# Designing a minibinder against a bacterial thiamine pyrophosphate enzyme domain

The binder covers a patch of helices and neighboring strands, largely hydrophobic with polar edges, on the N-terminal TPP-binding domain of a bacterial thiamine pyrophosphate enzyme.

Target sequence: MSANKITGRSAFLALLKDEGITHLFGNPGTTELPIMDALSEHTDLNYLMSMQESLVVYMAEGYSRASGKLSACNVHVAPGLGNAMGAIYAAKFANTPIIITAGQQELGHGLTEPLLYDSLVPMAEPLVKWAVEVTRLQDLPRIVRRAAKIAMTPPMGPVFISLPGDILNEEDALELGSRTRIQTKVCPTEET

Starting binder, 64 residues: GLQLMADQVREMAEKSDPVAIPLIYAFYEFAENDAESAGVDPKEVEEVYKELEEIEKDYYEKNN

Here is the predicted structure of the unmutated complex.
Amino acid sequence: MSANKITGRSAFLALLKDEGITHLFGNPGTTELPIMDALSEHTDLNYLMSMQESLVVYMAEGYSRASGKLSACNVHVAPGLGNAMGAIYAAKFANTPIIITAGQQELGHGLTEPLLYDSLVPMAEPLVKWAVEVTRLQDLPRIVRRAAKIAMTPPMGPVFISLPGDILNEEDALELGSRTRIQTKVCPTEET
Amino acid sequence: GLQLMADQVREMAEKSDPVAIPLIYAFYEFAENDAESAGVDPKEVEEVYKELEEIEKDYYEKNN
């Protein structure tokens, strides 16, 4: 079997677990179906749902504040991010570490321009410690590790990752096999 | 809806999972600060709020 290949969605969940995340909060929509499917391979993760995006963020924030642990949440595209901005601001103000993700439609799906999707990062940027979009599956491990480090470095706070659907569905020969990701934080650049 | 969140919290509380409590309080905060602007039916908010209050009470009675 080609055990070296892994989907972006499964790699994402594995990377979150490597950073100590045990609880994810989300609004399961079409862009979240790949994540939901991958959760069957990651049964030690707790996924909790709300159809209200700001409540998703409040749940992640409440969990992290009470537990002292990093959590992750998912909001749906630009409308979901817009609906969650108040809750994200509150998390930043409270210094609560959360990895906030938003699913992104594929570029050029006939309904939107690619530049409109790039607007998600600028929308989130003033509300979080760091905002980034994943544009290549190969970058995903470095991005998740950096996001977790930034979120947990005092003053702690939320970070934002835009996750295009094609990244989540892609498979790559650069798998999370035993060595593609070093357990140490080989990519930290929070520099100083 | 909001009932999905309440159902999950009920399951957690029945298993004595302490995470249920901060999630209930997250809902209280959402109801106070965001529910109106989010356009959620105020009756639905009130019903879930009451259900969560009852879940919280039952949790403490079992696990105090």
């Amino acid at each position: 079997m080609s055990a070296n290949k892994i989907t972006g969605r499964s790699a994402f969940l594995a990377l979150l677990k490597d950073e100590g995340i045990t609880h994810l909060f989300g609004n399961p929509g079409t862009t979240e179906l790949p994540i939901m499917d991958a959760l069957s391979e990651h049964t030690d993760l707790n996924y909790l749902m709300s159809m209200q995006e700001s409540l998703v963020v409040y749940m992640a924030e409440g969990y992290s504040r009470a537990s002292g642990k990093l959590s992750a949440c998912n909001v749906h595209v630009a409308p979901g991010l817009g609906n969650a901005m108040g809750a994200i601001y509150a998390a930043k103000f409270a210094n609560t570490p959360i990895i906030i993700t938003a699913g992104q439609q594929e570029l050029g799906h006939g309904l939107t321009e690619p530049l409109l999707y790039d607007s998600l990062v600028p929308m989130a940027e003033p509300l979080v410690k760091w905002a980034v979009e994943v544009t290549r599956l190969q970058d995903l491990p470095r991005i998740v590790r950096r996001a977790a480090k930034i979120a947990m470095t005092p003053p702690m706070g939320p970070v934002f990752i835009s996750l295009p659907g094609d990244i989540l569905n892609e498979e790559d020969a650069l798998e999370l096999g035993s060595r593609t990701r070093i357990q140490t934080k080989v990519c930290p650049t929070e520099e100083t | 809806g909001l009932q999905l969140m309440a159902d999950q919290v009920r399951e957690m509380a029945e298993k004595s999972d302490p995470v249920a409590i901060p999630l209930i309080y997250a809902f209280y905060e959402f109801a106070e600060n965001d529910a109106e602007s989010a356009g959620v039916d105020p009756k639905e908010v009130e019903e879930v709020y009451k259900e969560l209050e009852e879940i919280e009470k039952d949790y403490y009675e079992k696990n105090n």

Target L55, Y58, M59 and Y63 lie on the helical side of the patch, and F25, L48 and M49 on the strands. All structures and outcomes here are computed, and none has been checked by experiment. Each mutant is made from the baseline, the best design so far, and compared with it.

## Mutant 1

Q: Binder M12, in helix 1, grazes target L48, while binder L23, in helix 2, packs against target F25, L48 and M59. What do M12Q and L23S do?

A: The mutant comes out ahead in the prediction and becomes the baseline. Q12 hydrogen-bonds to target N46, while S23 only brushes leucine's former partners. Binder D17 gains hydrogen bonds to target H23 and N46, and binder V19 reaches target F25. The added polar contacts may outweigh the lost packing.

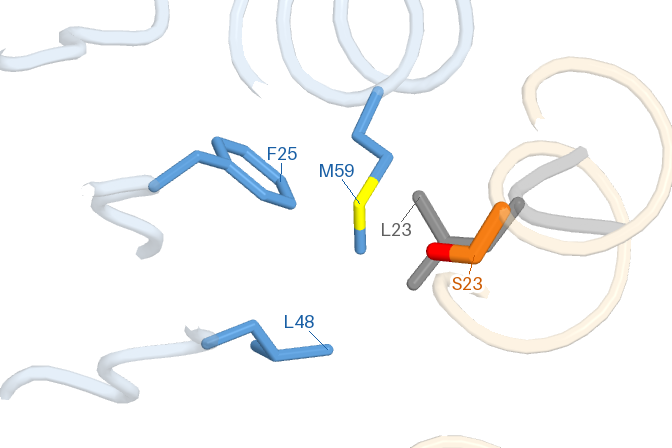
L23S beside target F25, L48 and M59, with the old side chain gray, the new one orange and target residues blue. In every panel, a dashed line is a polar contact in that particular model; the text goes by what most predictions agree on, which may be fewer bonds.

## Mutant 2

Q: Binder P22 rests on target G62, Y63 and A66, binder E29 on target Y58 near the like-charged E61, and binder F30 on target Q52, L55 and Y58. How do P22L, E29K and F30Y fare?

A: The calculation strongly disfavors them and finds no reliable pose. Lysine should suit the nearby acid, so crowding at position 22 or 30 seems a likelier cause.

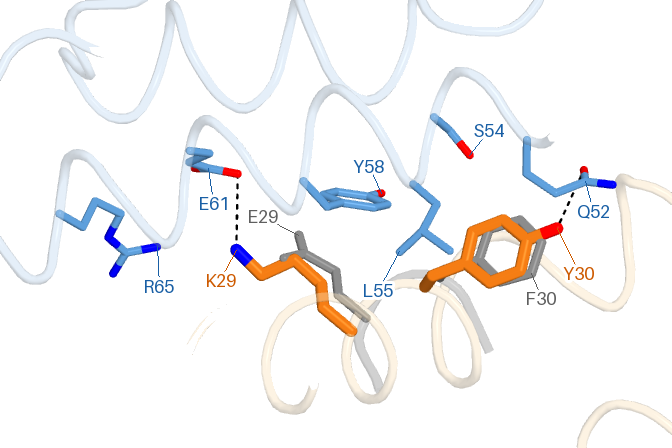
F30Y and E29K with target Q52, L55, Y58 and E61.

## Mutant 3

Q: Binder Q8 lies against target L48 and M49 and hydrogen-bonds to the M49 backbone; binder E29 leans on target Y58. What follows from Q8E with E29Q?

A: This is a much poorer predicted binder. Q29 still meets target Y58, but E8 keeps only the packing on M49. Glutamate lacks glutamine's side-chain hydrogen donor, which may explain the missing bond.

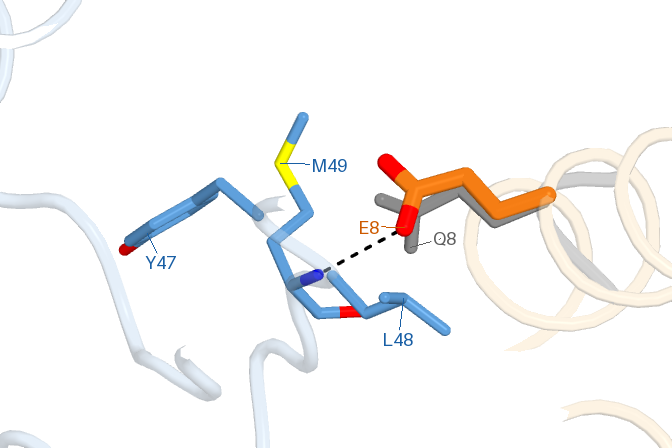
Q8E beside target Y47, L48 and M49.

## Mutant 4

Q: Binder Q8 bonds to the target M49 backbone, and binder D34 to target S54 and Y58. What about Q8E with D34L?

A: The pair falls far behind in the prediction, with no dependable placement. Leucine cannot form aspartate's hydrogen bonds, so two polar anchors may be lost together.

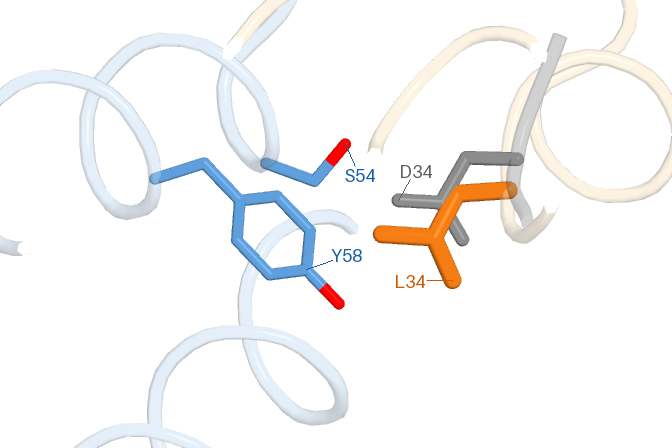
D34L near target S54 and Y58.

## Mutant 5

Q: Binder V19 nestles among target H23, F25, L48 and Y63, and binder F30 covers target Q52, L55 and Y58. How do V19I and F30L compare?

A: They are heavily disfavored by the calculation, and the pose is uncertain. Both replacements remain hydrophobic, suggesting that shape matters at one or both sites.

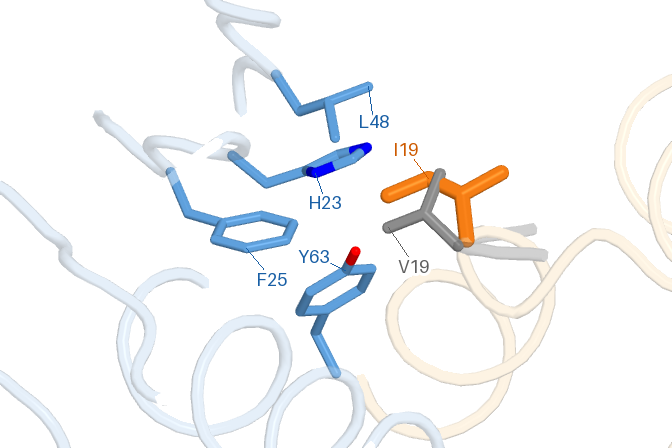
V19I among target H23, F25, L48 and Y63.

## Mutant 6

Q: Binder A26 sits against target Y58 and M59, while binder A38 just reaches target Q52. What happens with A26L and A38K?

A: Predicted binding is far poorer, with no convincing complex. Leucine may be too bulky where alanine meets the target helix, though A38K could contribute.

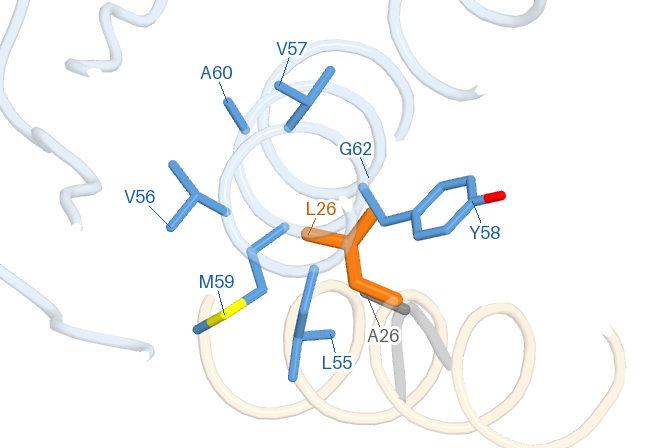
A26L, overlaid on the baseline pose, near target Y58, M59 and G62.

## Mutant 7

Q: Binder M5 contacts target L55 and M59, binder Q8 bonds to target M49, and binder V19 touches target H23, F25, L48 and Y63. What do M5V, Q8R and V19M yield?

A: The mutant lands far behind in the prediction and cannot be placed with confidence. Three contact residues change shape at once, so the cause is unresolved.

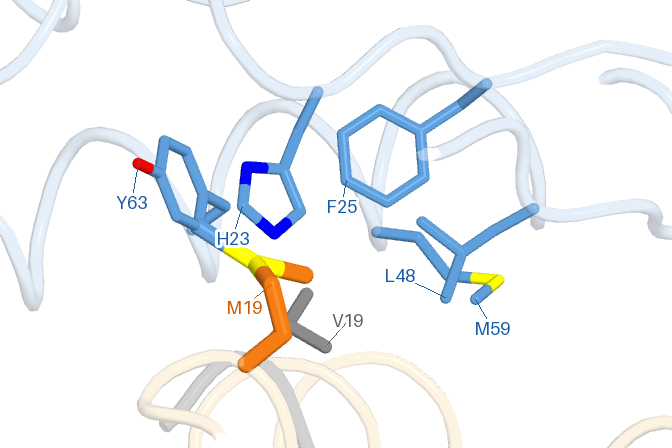
V19M with target H23, F25, L48 and Y63.

## Mutant 8

Q: Binder Q8 hydrogen-bonds to the target M49 backbone, and binder loop residue D17 to target H23 and N46. How does Q8R with D17S perform?

A: The calculation disfavors it by a wide margin, leaving the pose unsettled. Arginine may be too long for the backbone bond, and serine too short to bridge aspartate's partners.

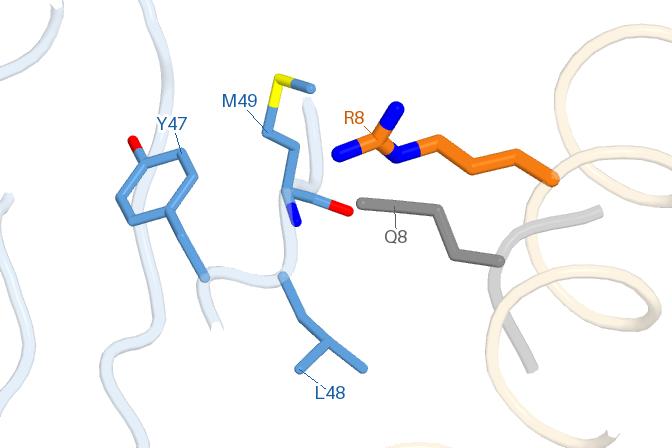
Q8R, superimposed on the baseline pose, beside target Y47, L48 and M49.

## Mutant 9

Q: Binder M5 lies on target L55 and M59, and binder E29 on target Y58, close to E61. What results from M5F and E29R?

A: This better predicted binder becomes the baseline. F5 keeps both hydrophobic partners, and R29 stays on target Y58 while forming a salt bridge with E61. Binder S23 settles against target M59, although binder P22 loses target A66 and binder D34 loses its bond to target S54. Turning repulsion into attraction plausibly helps, but the ring's share cannot be separated out.

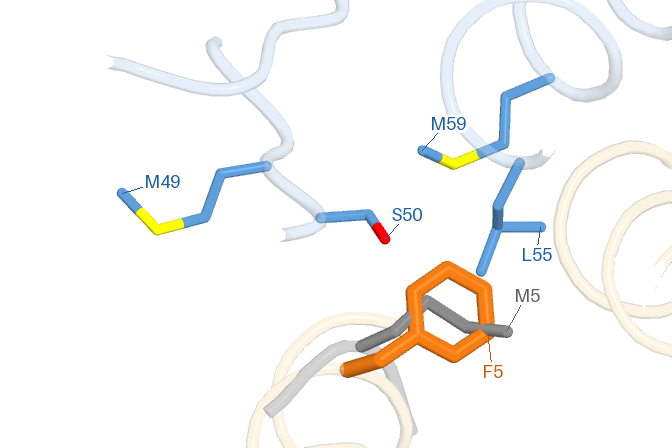
M5F near target M49, L55 and M59.

## Mutant 10

Q: Binder K15 skims target N46, and binder V19 packs against target H23, F25 and Y63. What is the effect of K15L with V19H?

A: The prediction puts the mutant far behind and gives no trustworthy pose. A larger, polar histidine probably fits valine's aromatic niche poorly.

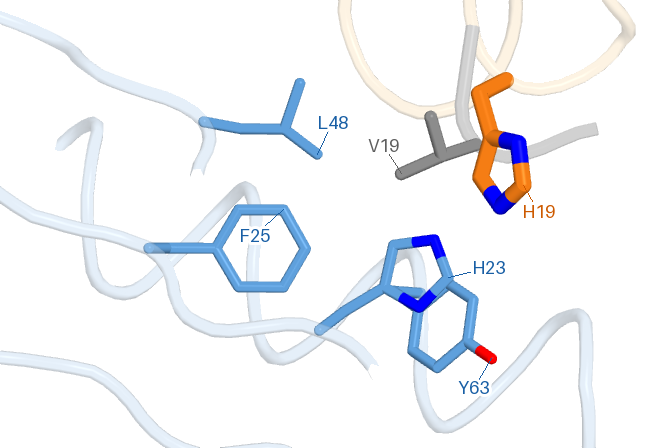
V19H among target H23, F25, L48 and Y63.

## Mutant 11

Q: Binder F30 covers target Q52, L55 and Y58, binder D34 bonds to target Y58, and binder A38 grazes target Q52. How do F30V, D34P and A38N fare?

A: They make a far poorer predicted binder, with no clear docking position. Valine offers less surface, while proline removes the bonding side chain and may bend helix 2.

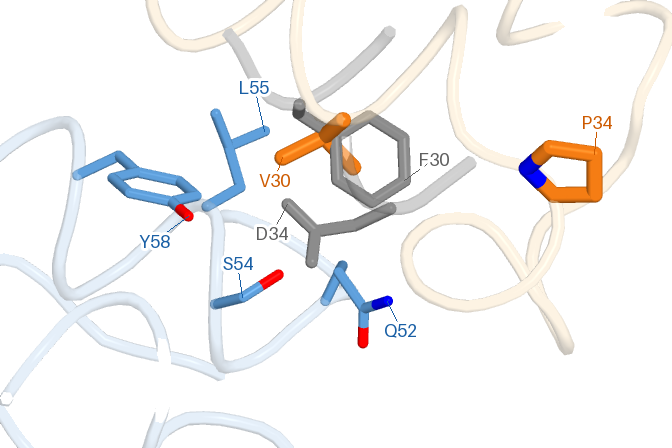
F30V and D34P facing target Q52, S54, L55 and Y58.

## Mutant 12

Q: Binder S23 touches target M59, and binder D34 both contacts and hydrogen-bonds to target Y58. What comes of S23G and D34H?

A: The pair is sharply disfavored by the calculation, and its placement is unreliable. Glycine may loosen the helix, and histidine may miss aspartate's bonding geometry.

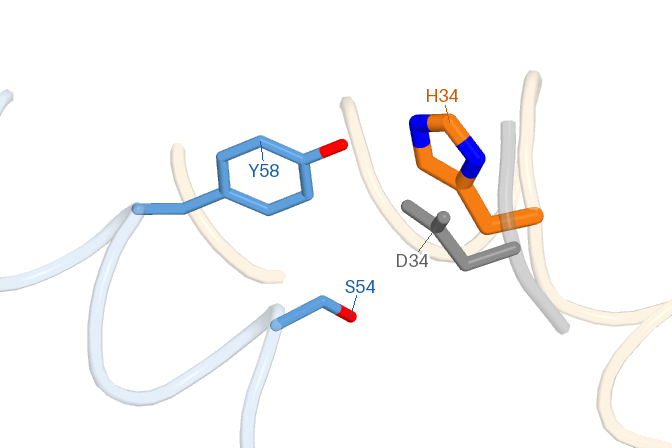
D34H, laid over the baseline pose, near target S54 and Y58.

## Mutant 13

Q: Binder S23 touches target M59, while binder S16 and E32 have no consistent target contact. What do S16G, S23L and E32D do?

A: The mutant comes out ahead in the prediction, and all three replacements enter the baseline. The restored L23 packs against target F25 and M59, though binder F27 eases away from target L55. G16 and D32 make no steady contact. Leucine likely fills the hydrophobic space better, hinting that mutant 1 advanced despite its serine, although glycine could also help the loop.

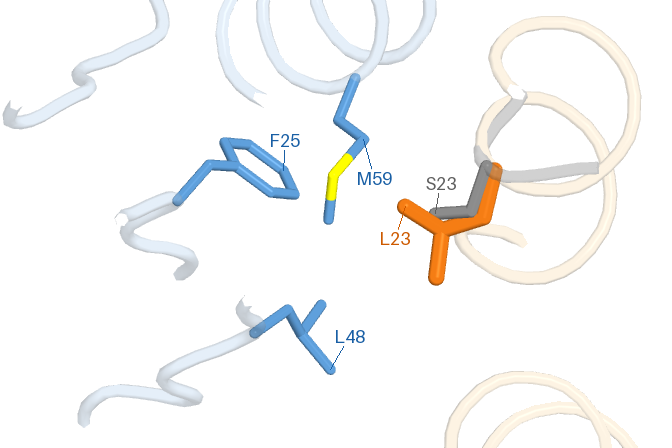
S23L beside target F25, L48 and M59.

## Mutant 14

Q: Binder V19 contacts target H23, F25, L48 and Y63, while binder F27 hardly reaches target L55. How do V19T and F27L compare?

A: Predicted binding is much poorer. L27 packs against target L55, but T19 retains only target Y63. Binder Q12 loses target N46 and L48, and binder D17 its bond to target H23. Threonine resembles valine in shape, so its polarity may be what unsettles this region.

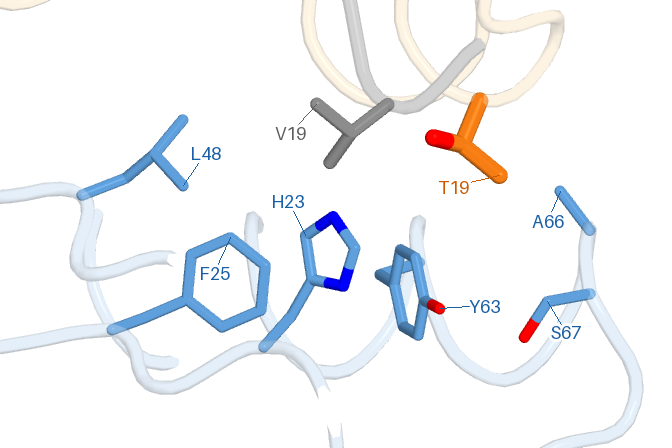
V19T with target H23, F25, L48 and Y63.

## Mutant 15

Q: Binder F27 brushes target L55, and binder R29 rests on target Y58 and pairs with E61. What follows from F27P and R29L?

A: The calculation places this mutant far behind, without a credible pose. Leucine cannot make the salt bridge, and a mid-helix proline probably distorts the binding face.

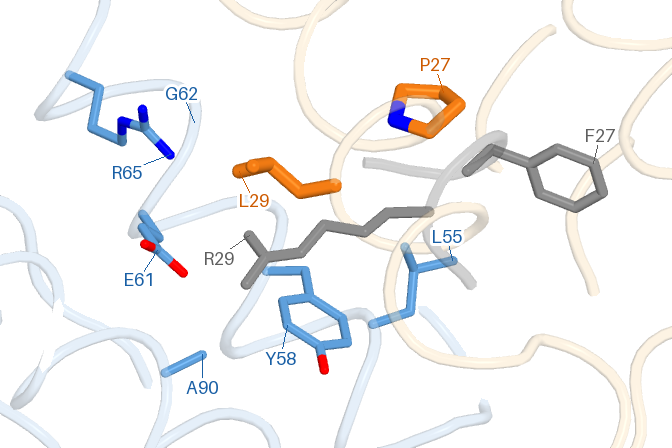
R29L and F27P near target L55, Y58 and E61.

## Mutant 16

Q: Binder Q12 bonds to target N46 and touches L48; binder D34 bonds to target Y58. What happens with Q12M and D34E?

A: The mutant is a poorer predicted binder. M12 keeps target L48 and E34 packs against target S54 and Y58, but both hydrogen bonds disappear. Binder F27, F30 and V40 gain packing, while binder D17 loses its bonds and binder V19 loses target F25. This mirrors mutant 1, suggesting that Q12 supports those neighboring contacts.

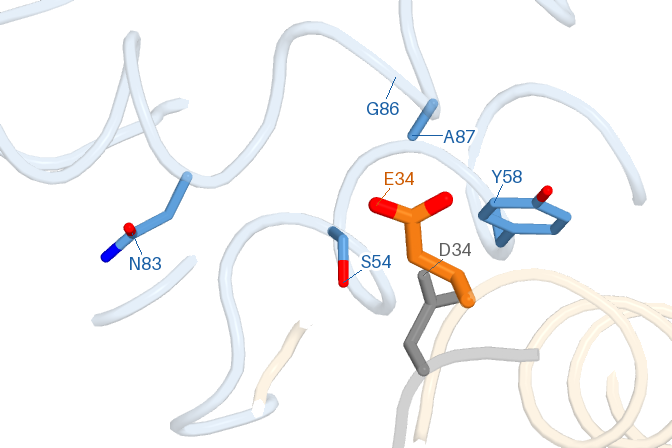
D34E beside target S54 and Y58.

## What this target wants

Mutant 13 is the best design overall, carrying M5F, M12Q, S16G, E29R and E32D. It comes out far ahead of the start in the prediction, with a confidently modelled interface.

Final binder: GLQLFADQVREQAEKGDPVAIPLIYAFYRFADNDAESAGVDPKEVEEVYKELEEIEKDYYEKNN

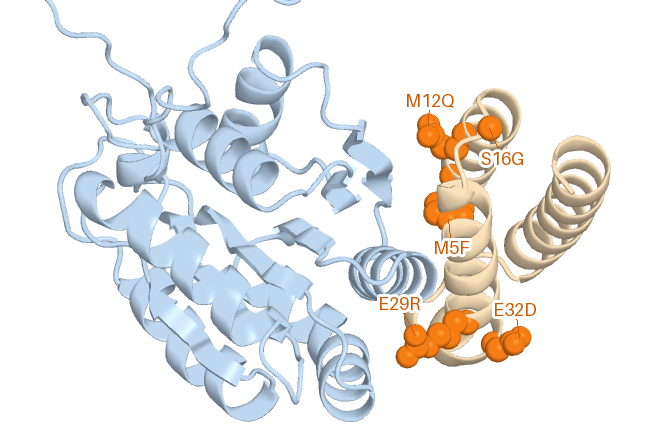
The final complex, with the target pale blue, the binder pale orange and side chains that differ from the start as orange spheres.

Because replacements came in groups, individual preferences are inferred. The predictions favor a closely fitted hydrophobic center: binder F5 on target L55 and M59, V19 and L23 by target F25, compact P22 and A26 against the target helix, and F30 over target L55 and Y58.

Around it they favor matched polar groups: binder Q8 for the target M49 backbone, Q12 and D17 for target N46, D17 also for target H23, positive R29 for target E61, and D34 for target Y58.

The calculations disfavor mutants with charge at binder position 8, larger or polar residues at 19, more bulk at 22 or 26, substitutes for F30 or D34, or new prolines within helix 2.